Mutations in an antibody Fv directed at ClpS

The starting design is an antibody Fv that sits against a largely helical surface of ClpS, the ATP-dependent Clp protease adaptor from Pseudonocardiaceae. Every structure and outcome here comes from a computational prediction, and none was measured at the bench.

Target sequence: MKDEMGWRVVVRDDDVTTVHLVAYVLHLVCELPLPAAVDLMWQVHTRGEAEVDRFAGRHEAERLVARLQGYGLHGMVRAA

Starting design: VH: QVQLQESGPGLVKPSETLSLTCTVSGFSISNSNLHWVRQAPGKGLEWLGVIFVDIFTDYNTPFTSRLTISVDTSKNQFSLKLSSVTAADTAVYYCARVAEGGDMHWGQGTLVTVSS VL: EIVLTQSPDFQSVTPKEKVTITCRASQSVDISVHWYQQKPDQSPKLLIKHSSQLLSGIPSRFSGSGSGTDFTLTINSLEAEDAATYYCQQALSLPITFGQGTKLEIK

Predicted starting complex, target first:
């Protein structure tokens, strides 16, 4: 259900983005401990994408996507 | 063409250090995840650890005190050292890489026997 | 650590029969289970990734299904060349873990 369940921020793999970039951007921008950032980077690498955060408001999710895109990650917003 | 090839001594004495090298070709080691997996005779597959070059190294819990994985990017090689070996460490050792999308690419494996 | 338990450990089967191998994870792995075939003196060969995605070049008689904790590898109409040991693997989290293996032999 796509109501107050929130908005998901998803990062997708691409041919240009290195595992190094994904891990460190998640660590620094999403403020995840490095082991957690590595786990999400691993999911992006092996599954093609991972959910990295959720927000109640769509604008908050879009703001994080904009930051991730500024660092070169392929971020997007999806309804939960 | 992506290739991984293990090399090293086939026989190691108990209490010594098992040392293996994996030489890779067909991709740059610098942006890779590089794994060691082993298989004791007649047994299943056991993941030993991974190095994300210049980011992170993670070892399977039973091996944290004995295992070192390292990389030499100039030679396109990464290595395994397992200290204080016993007969229980006799196995075929595989190096591997997991490509985007989850495909694991394995070396052909090398048998290491721990014996006096 | 996520433990994978396969069933059965061993099965002797007649050609052209349907074979089902199961893999149960100790906690949810979503769809992040992969299946390998290993023949004697060979490295493991990936057949199916992410529970159900058949790799290019793998015969269509192989299929996979499942999500969460329960996963199945199916071989429809077994052929003699399918005699091998099969492993499930999860790679969702580190450490990567494998099932104990299922050995298939041809009668």
């Amino acid at each position: 259900m796509k109501d107050e369940m929130g908005w998901r921020v998803v990062v997708r793999d691409d041919d240009v983005t290195t595992v190094h970039l994904v891990a460190y951007v998640l660590h620094l921008v999403c403020e995840l401990p490095l082991p957690a950032a590595v786990d999400l980077m691993w999911q992006v690498h092996t599954r093609g994408e991972a959910e990295v955060d959720r927000f109640a408001g769509r604008h908050e999710a879009e703001r994080l996507v904009a930051r991730l895109q500024g660092y070169g990650l392929h971020g997007m917003v999806r309804a939960a | 063409q992506v290739q991984l090839q293990e090399s090293g001594p086939g026989l190691v004495k108990p209490s010594e250090t098992l040392s293996l090298t994996c030489t890779v070709s067909g991709f740059s080691i610098s942006n890779s995840n590089l794994h060691w997996v082993r298989q004791a005779p007649g047994k299943g597959l056991e993941w030993l650890g991974v190095i994300f070059v210049d980011i992170f190294t993670d070892y399977n819990t039973p091996f944290t005190s004995r295992l070192t994985i390292s990389v030499d990017t100039s030679k396109n090689q990464f290595s395994l050292k397992l200290s204080s070996v016993t007969a229980a460490d006799t196995a075929v050792y595989y190096c591997a890489r997991v490509a985007e999308g989850g495909d694991m690419h394995w070396g052909q494996g090398t048998l290491v026997t721990v014996s006096s | 650590e996520i433990v994978l338990t396969q069933s059965p450990d061993f099965q002797s089967v007649t050609p052209k029969e349907k074979v089902t191998i199961t893999c149960r994870a100790s906690q949810s792995v979503d769809i992040s289970v992969h299946w390998y075939q290993q023949k004697p003196d060979q490295s493991p060969k990936l057949l199916i990734k992410h529970s159900s995605q058949l790799l290019s070049g793998i015969p269509s008689r192989f299929s996979g299904s499942g999500s969460g904790t329960d996963f199945t590898l199916t071989i429809n109409s077994l052929e003699a060349e399918d005699a091998a040991t099969y492993y499930c693997q999860q790679a969702l989290s580190l450490p990567i873990t494998f099932g104990q293996g299922t050995k298939l032999e041809i009668k």

Residues are numbered sequentially along each chain, without an antibody numbering scheme. The interface centres on target W42 and H45. Heavy H35, F52 and V98 pack around W42, and the backbone of light A91 hydrogen bonds to it, while H45 forms hydrogen bonds with heavy N33 and the backbone of heavy V98 and G101. In CDR-H2, heavy F52 and F56 rest on target V38, and heavy I55 lies against target V19, H20 and Y24. Heavy E100 leans on target H45, near target D13 and D15, and light D30 forms a salt bridge with target R47. This design is the first lead.

1. Heavy F56K is predicted to be deleterious. The phenylalanine in CDR-H2 lies against target V38, and with lysine the complex cannot be modelled with confidence. A flexible, charged side chain is probably a poor substitute for a ring covering a hydrophobic spot on a helix.

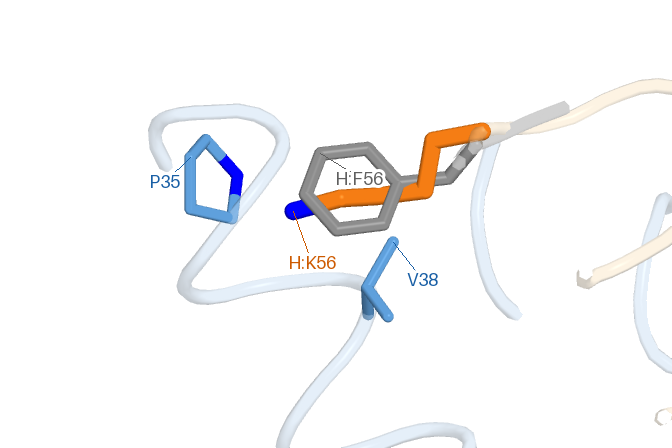
Heavy F56K laid onto the earlier pose, with the old side chain in gray, the new one in orange, and target P35 and V38 in blue. Dashes in these pictures mark polar contacts in a single prediction; the description keeps to bonds found in a majority of the models.

2. With heavy G101V, predicted binding is weaker. This CDR-H3 glycine makes a main-chain hydrogen bond to the backbone of target H45, and the valine design has no reliable placement. Such a bond needs a close approach, which a branched side chain may hinder.

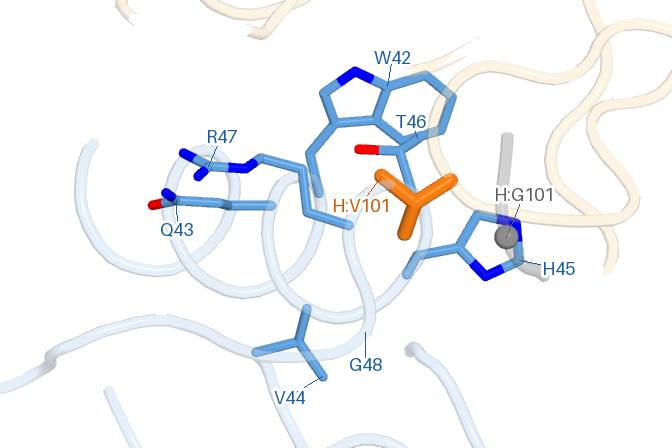
Heavy G101V laid onto the earlier pose, beside the target stretch from W42 to G48.

3. Heavy A99S, also in CDR-H3, gives a predicted loss. The alanine only grazes target H45, and the serine design's position on the target is uncertain. So small a contact does not explain the result, although an added hydroxyl could disturb the loop itself.

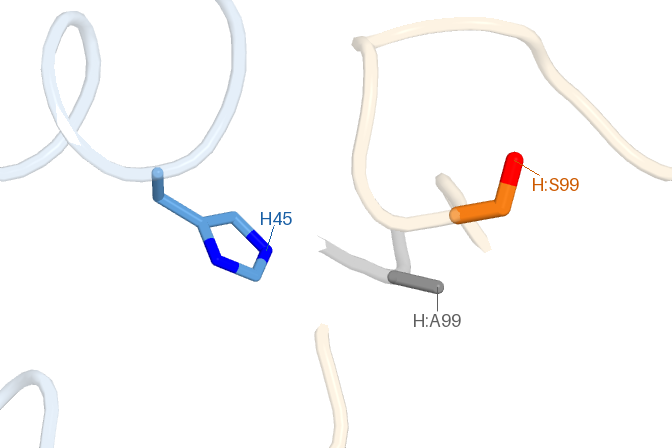
Heavy A99S next to target H45.

4. Heavy F56Y is predicted to be beneficial, and this design becomes the current lead. Where phenylalanine meets only target V38, tyrosine keeps that contact and extends to target L34 and P35. Taken with the lysine result, this suggests that the patch favors an aromatic ring and rewards broader coverage. No hydrogen bond from the new hydroxyl to the target is seen.

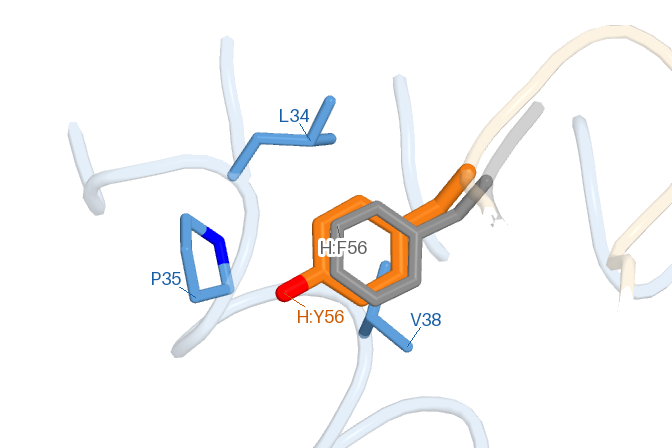
Heavy F56Y with target L34, P35 and V38.

5. Heavy I55E sharply decreases predicted affinity. In the current lead, this CDR-H2 isoleucine nestles against target H20, A23 and Y24, whereas the glutamate design finds no dependable pose. The likely cost is that of pressing a carboxylate, which prefers to stay hydrated, onto a surface suited to nonpolar packing.

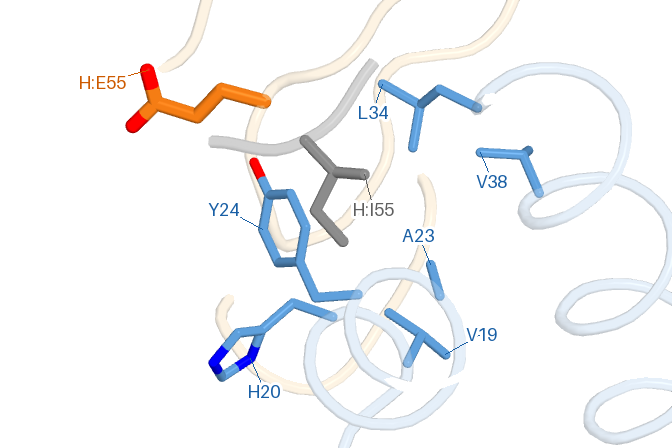
Heavy I55E laid onto the earlier pose, among target residues including V19, H20, A23 and Y24.

6. Heavy E100R increases predicted affinity and joins heavy Y56 in the current lead. The glutamate in CDR-H3 holds a negative charge close to target D13 and D15. Arginine keeps the packing against target H45, forms a salt bridge with D13, and hydrogen bonds to the backbone of target D14 and T17. The gain plausibly comes both from removing repulsion and from offering this acidic loop a positively charged hydrogen bond donor.

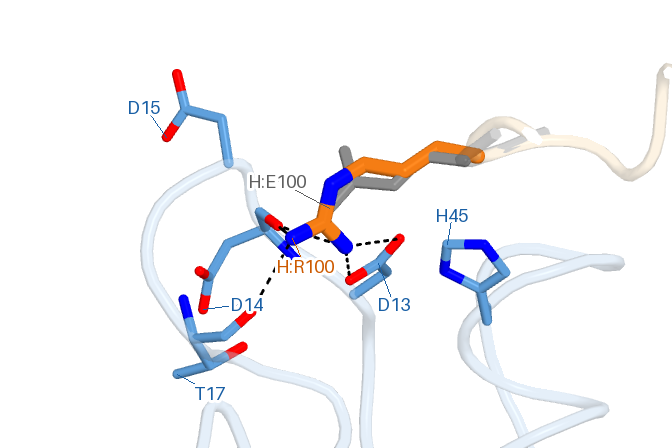
Heavy E100R with target D13, D14, D15, T17 and H45.

7. Heavy G101V, now made beside heavy R100, brings a large predicted loss. The glycine still bonds backbone to backbone with target H45 in the current lead, and valine again leaves the complex without a trustworthy model. The mutations adopted since the earlier attempt have not made this position tolerant of valine.

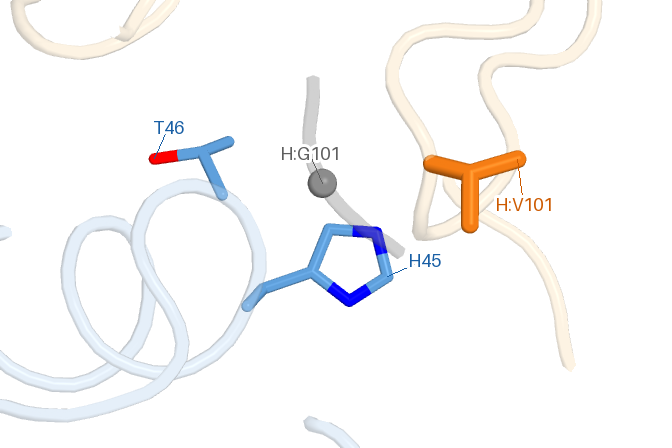
Heavy G101V laid onto the earlier pose, near target H45 and T46.

8. Heavy V98W is predicted to be strongly deleterious. This CDR-H3 valine serves both central target residues, with its side chain against W42 and its backbone bonded to H45. The tryptophan design cannot be placed reliably. An indole is probably too bulky for the space, and making room for it could also pull the backbone away from H45.

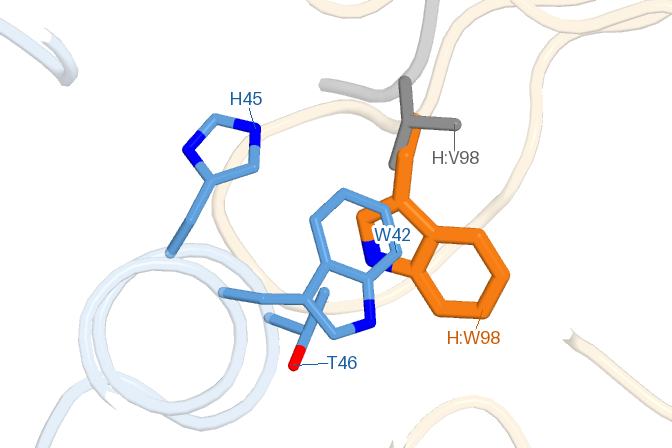
Heavy V98W with target W42, H45 and T46.

9. For heavy H35S, predicted binding is much weaker. The CDR-H1 histidine is part of the wall around target W42, and no convincing pose emerges with serine. The shorter side chain presumably cannot reach the indole and leaves a gap in the middle of the interface.

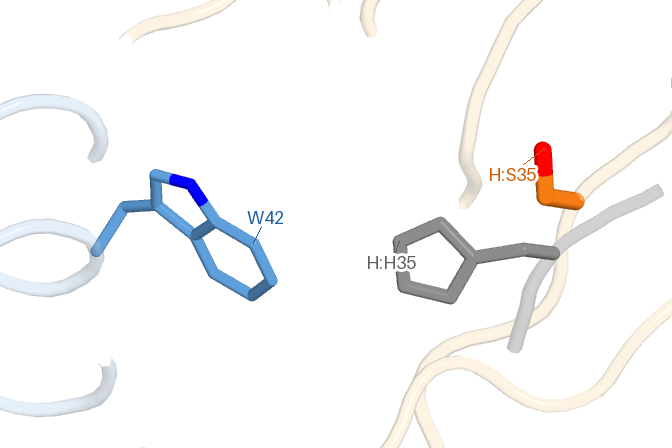
Heavy H35S beside target W42.

10. Heavy R100T causes a steep decrease in predicted affinity. It removes the side chain that pairs with target D13, bonds to the backbone of target D14 and T17, and rests on target H45, and the resulting pose is uncertain. Threonine carries no negative charge, so merely avoiding repulsion seems insufficient. Arginine's reach and positive charge appear to matter in their own right.

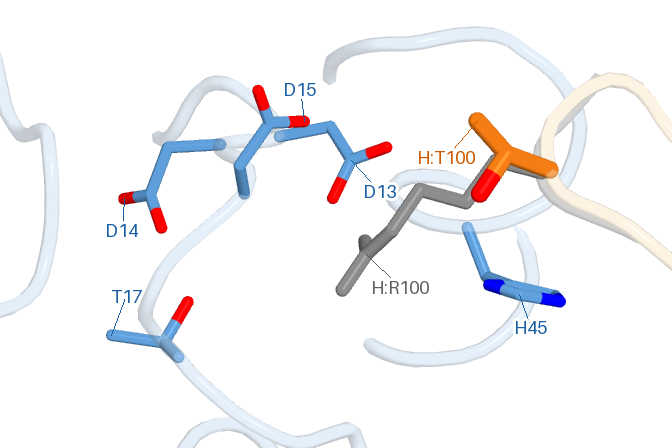
Heavy R100T with target D13, D14, D15, T17 and H45.

11. Heavy V53A, in CDR-H2, is predicted to be deleterious. The valine's backbone hydrogen bonds to target H20, while alanine keeps no consistent contact. Nearby, heavy N31 trades a hydrogen bond to target H20 for one to the backbone of target V19, heavy D54 loses its backbone bond to target Y24, and heavy I55 comes off target A23. Since alanine has the same backbone groups, the valine side chain probably acts by holding the loop in position.

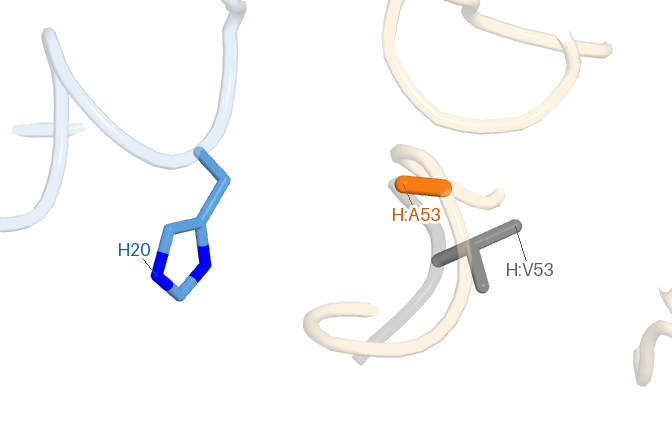
Heavy V53A near target H20.

12. Heavy N33M produces a large predicted loss. This CDR-H1 asparagine lies against target W42 and hydrogen bonds to target H45, and the methionine design yields no well-defined complex. Methionine is longer and lacks the amide, so the site seems to need a compact polar group despite the neighbouring tryptophan.

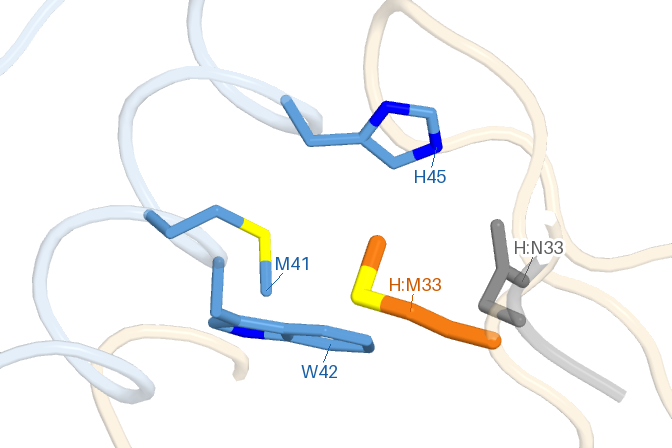
Heavy N33M with target M41, W42 and H45.

13. Heavy G101L weakens predicted binding. Leucine preserves the main-chain hydrogen bond with target H45, but over in CDR-H2, heavy D54 loses its backbone bond to target Y24 and heavy I55 its contact with target A23. Glycine is therefore not essential for the H45 bond. A side chain here may instead shift how the Fv sits, with leucine less disruptive than valine because it branches farther from the backbone.

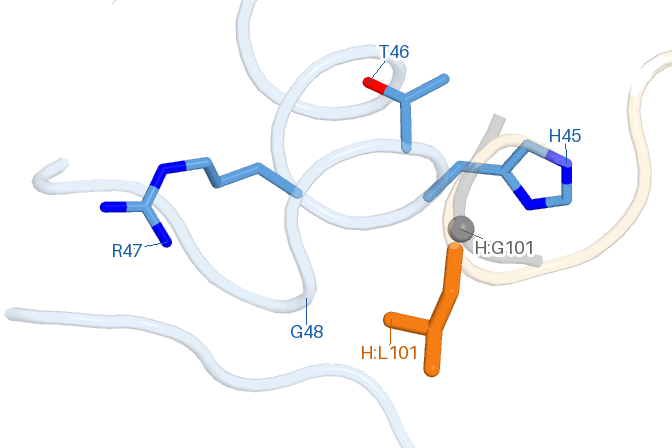
Heavy G101L with target H45, T46, R47 and G48.

14. Light D30A decreases predicted affinity. The CDR-L1 aspartate forms a salt bridge with target R47, which alanine merely brushes, and the backbone bond from heavy V53 to target H20 also disappears. Losing the charge pair is the simplest explanation, and the change in the heavy chain hints that the pair helps steady the whole Fv.

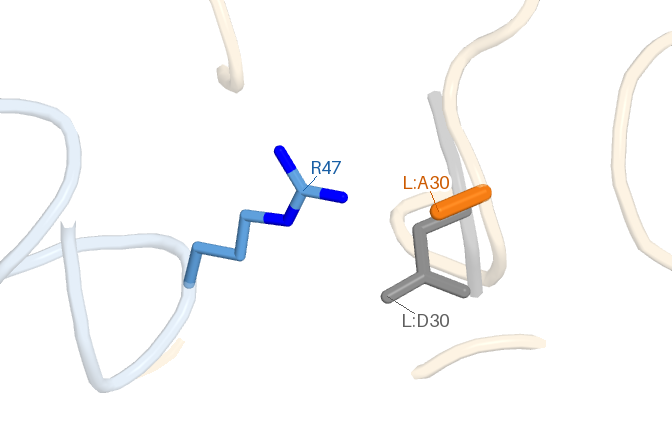
Light D30A beside target R47.

15. With heavy D58R, predicted binding is stronger, and the mutation is carried forward with heavy Y56 and R100. The CDR-H2 aspartate has no lasting contact with the target. Arginine reaches across to form a salt bridge with target D39 and a hydrogen bond to the backbone of target P35. Heavy I55 slips off target A23, but the new polar contacts apparently outweigh that.

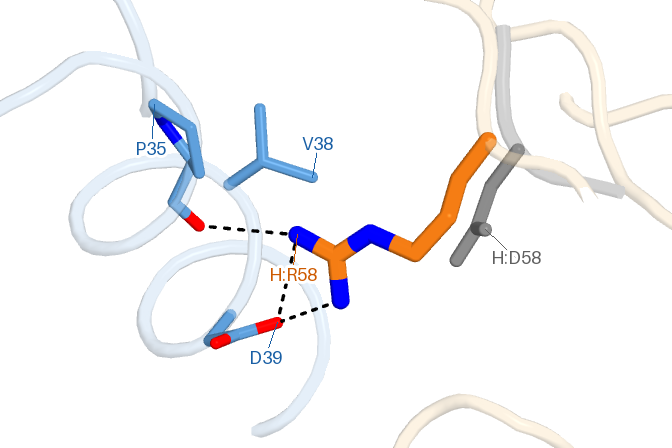
Heavy D58R with target P35, V38 and D39.

16. Heavy R58I is a predicted loss against the current lead. Isoleucine gives up the links to target D39 and P35 and only skims target V38. Although hydrophobic target residues lie close by, this position seems better served by a long, positive side chain than by a shorter, nonpolar one.

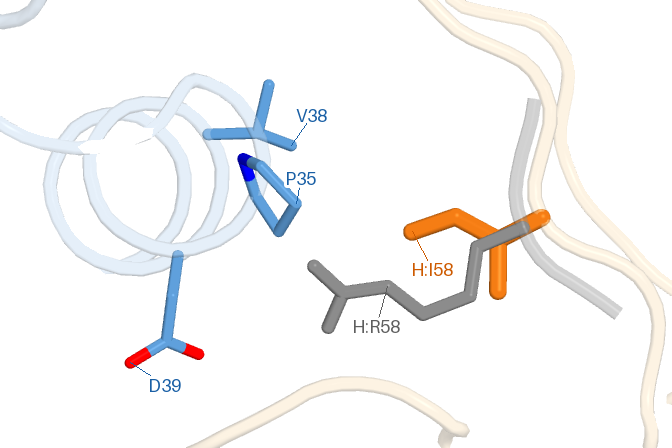
Heavy R58I with target P35, V38 and D39.

17. Heavy H35K is predicted to be strongly deleterious. The histidine's packing against target W42 is gone, lysine finds no stable partner on the target, and the Fv adopts a different pose. With both serine and lysine faring badly, the likely requirement is the compact ring of histidine, and a charge in this enclosed spot may add its own penalty.

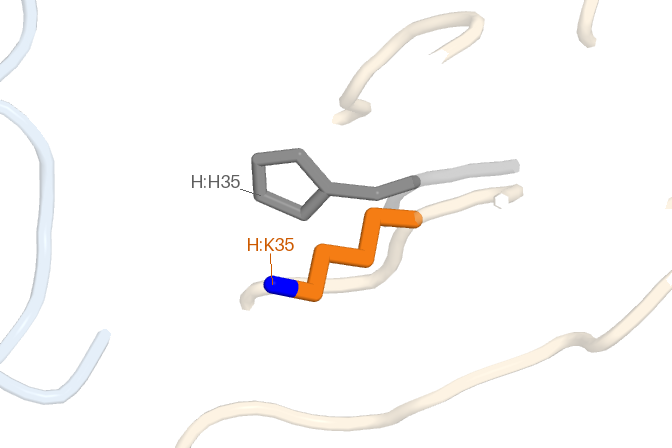
Heavy H35K with the old binder laid onto the new pose, where no target residue is near enough to be drawn.

18. Heavy G102Y lowers predicted affinity. The CDR-H3 glycine makes only glancing contact with target H45 and T46. Tyrosine packs against T46, and light H50 gains a hydrogen bond to that residue's backbone. These added contacts do not account for the loss, which might reflect strain in a loop that prefers glycine.

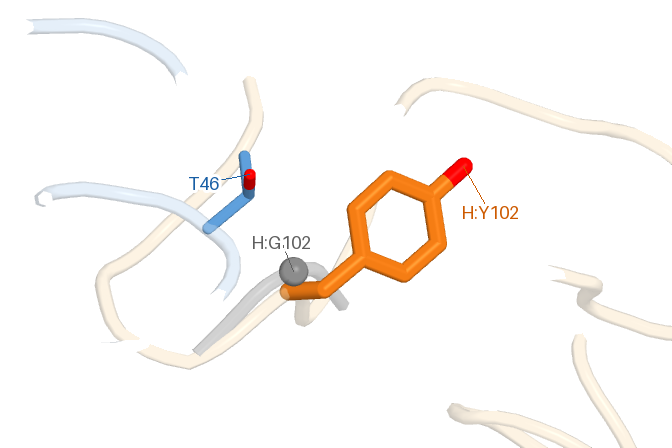
Heavy G102Y beside target T46.

The best design overall is design 15, which carries heavy F56Y, D58R and E100R with an unchanged light chain. Its predicted binding is much stronger than that of the starting design, and its interface is modelled with confidence.

Final design: VH: QVQLQESGPGLVKPSETLSLTCTVSGFSISNSNLHWVRQAPGKGLEWLGVIFVDIYTRYNTPFTSRLTISVDTSKNQFSLKLSSVTAADTAVYYCARVARGGDMHWGQGTLVTVSS VL: EIVLTQSPDFQSVTPKEKVTITCRASQSVDISVHWYQQKPDQSPKLLIKHSSQLLSGIPSRFSGSGSGTDFTLTINSLEAEDAATYYCQQALSLPITFGQGTKLEIK

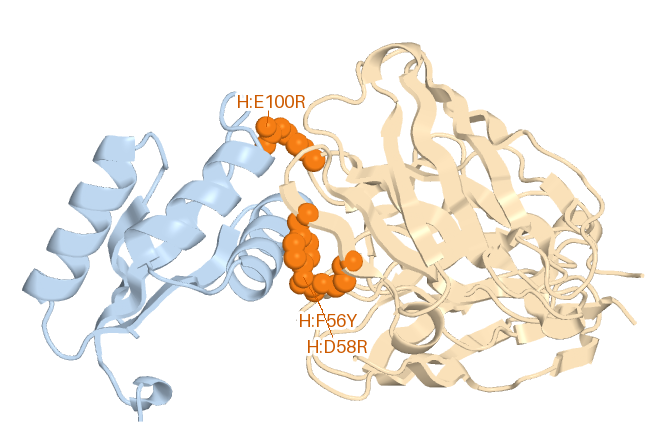
The final complex, with the target in pale blue, the binder in pale orange, and heavy Y56, R58 and R100 as orange spheres.

The predictions favor a binder that fits closely around target W42 and H45. That means a compact hydrogen-bonding amide at heavy 33, the histidine ring at heavy 35, a small hydrophobic side chain at heavy 98, and minimal side chains nearby, with alanine at heavy 99 and glycines at heavy 101 and 102. Heavy F52 and light A91, L92 and L94 also contact this part of the target, though their preferences are untested. In CDR-H2, the predictions favor valine at heavy 53, a hydrophobic residue at heavy 55 against target V19 and H20, and tyrosine at heavy 56 across target L34, P35 and V38.

Around that core, the predictions favor complementary charges: arginine at heavy 100 for the acidic loop containing target D13, arginine at heavy 58 for target D39, and aspartate at light 30 for target R47. They argue against putting charges on the hydrophobic patches, placing an acid beside the acidic loop, trimming side chains that make salt bridges or enclose target W42, and adding bulk at the small CDR-H3 positions, even where that bulk makes new contacts.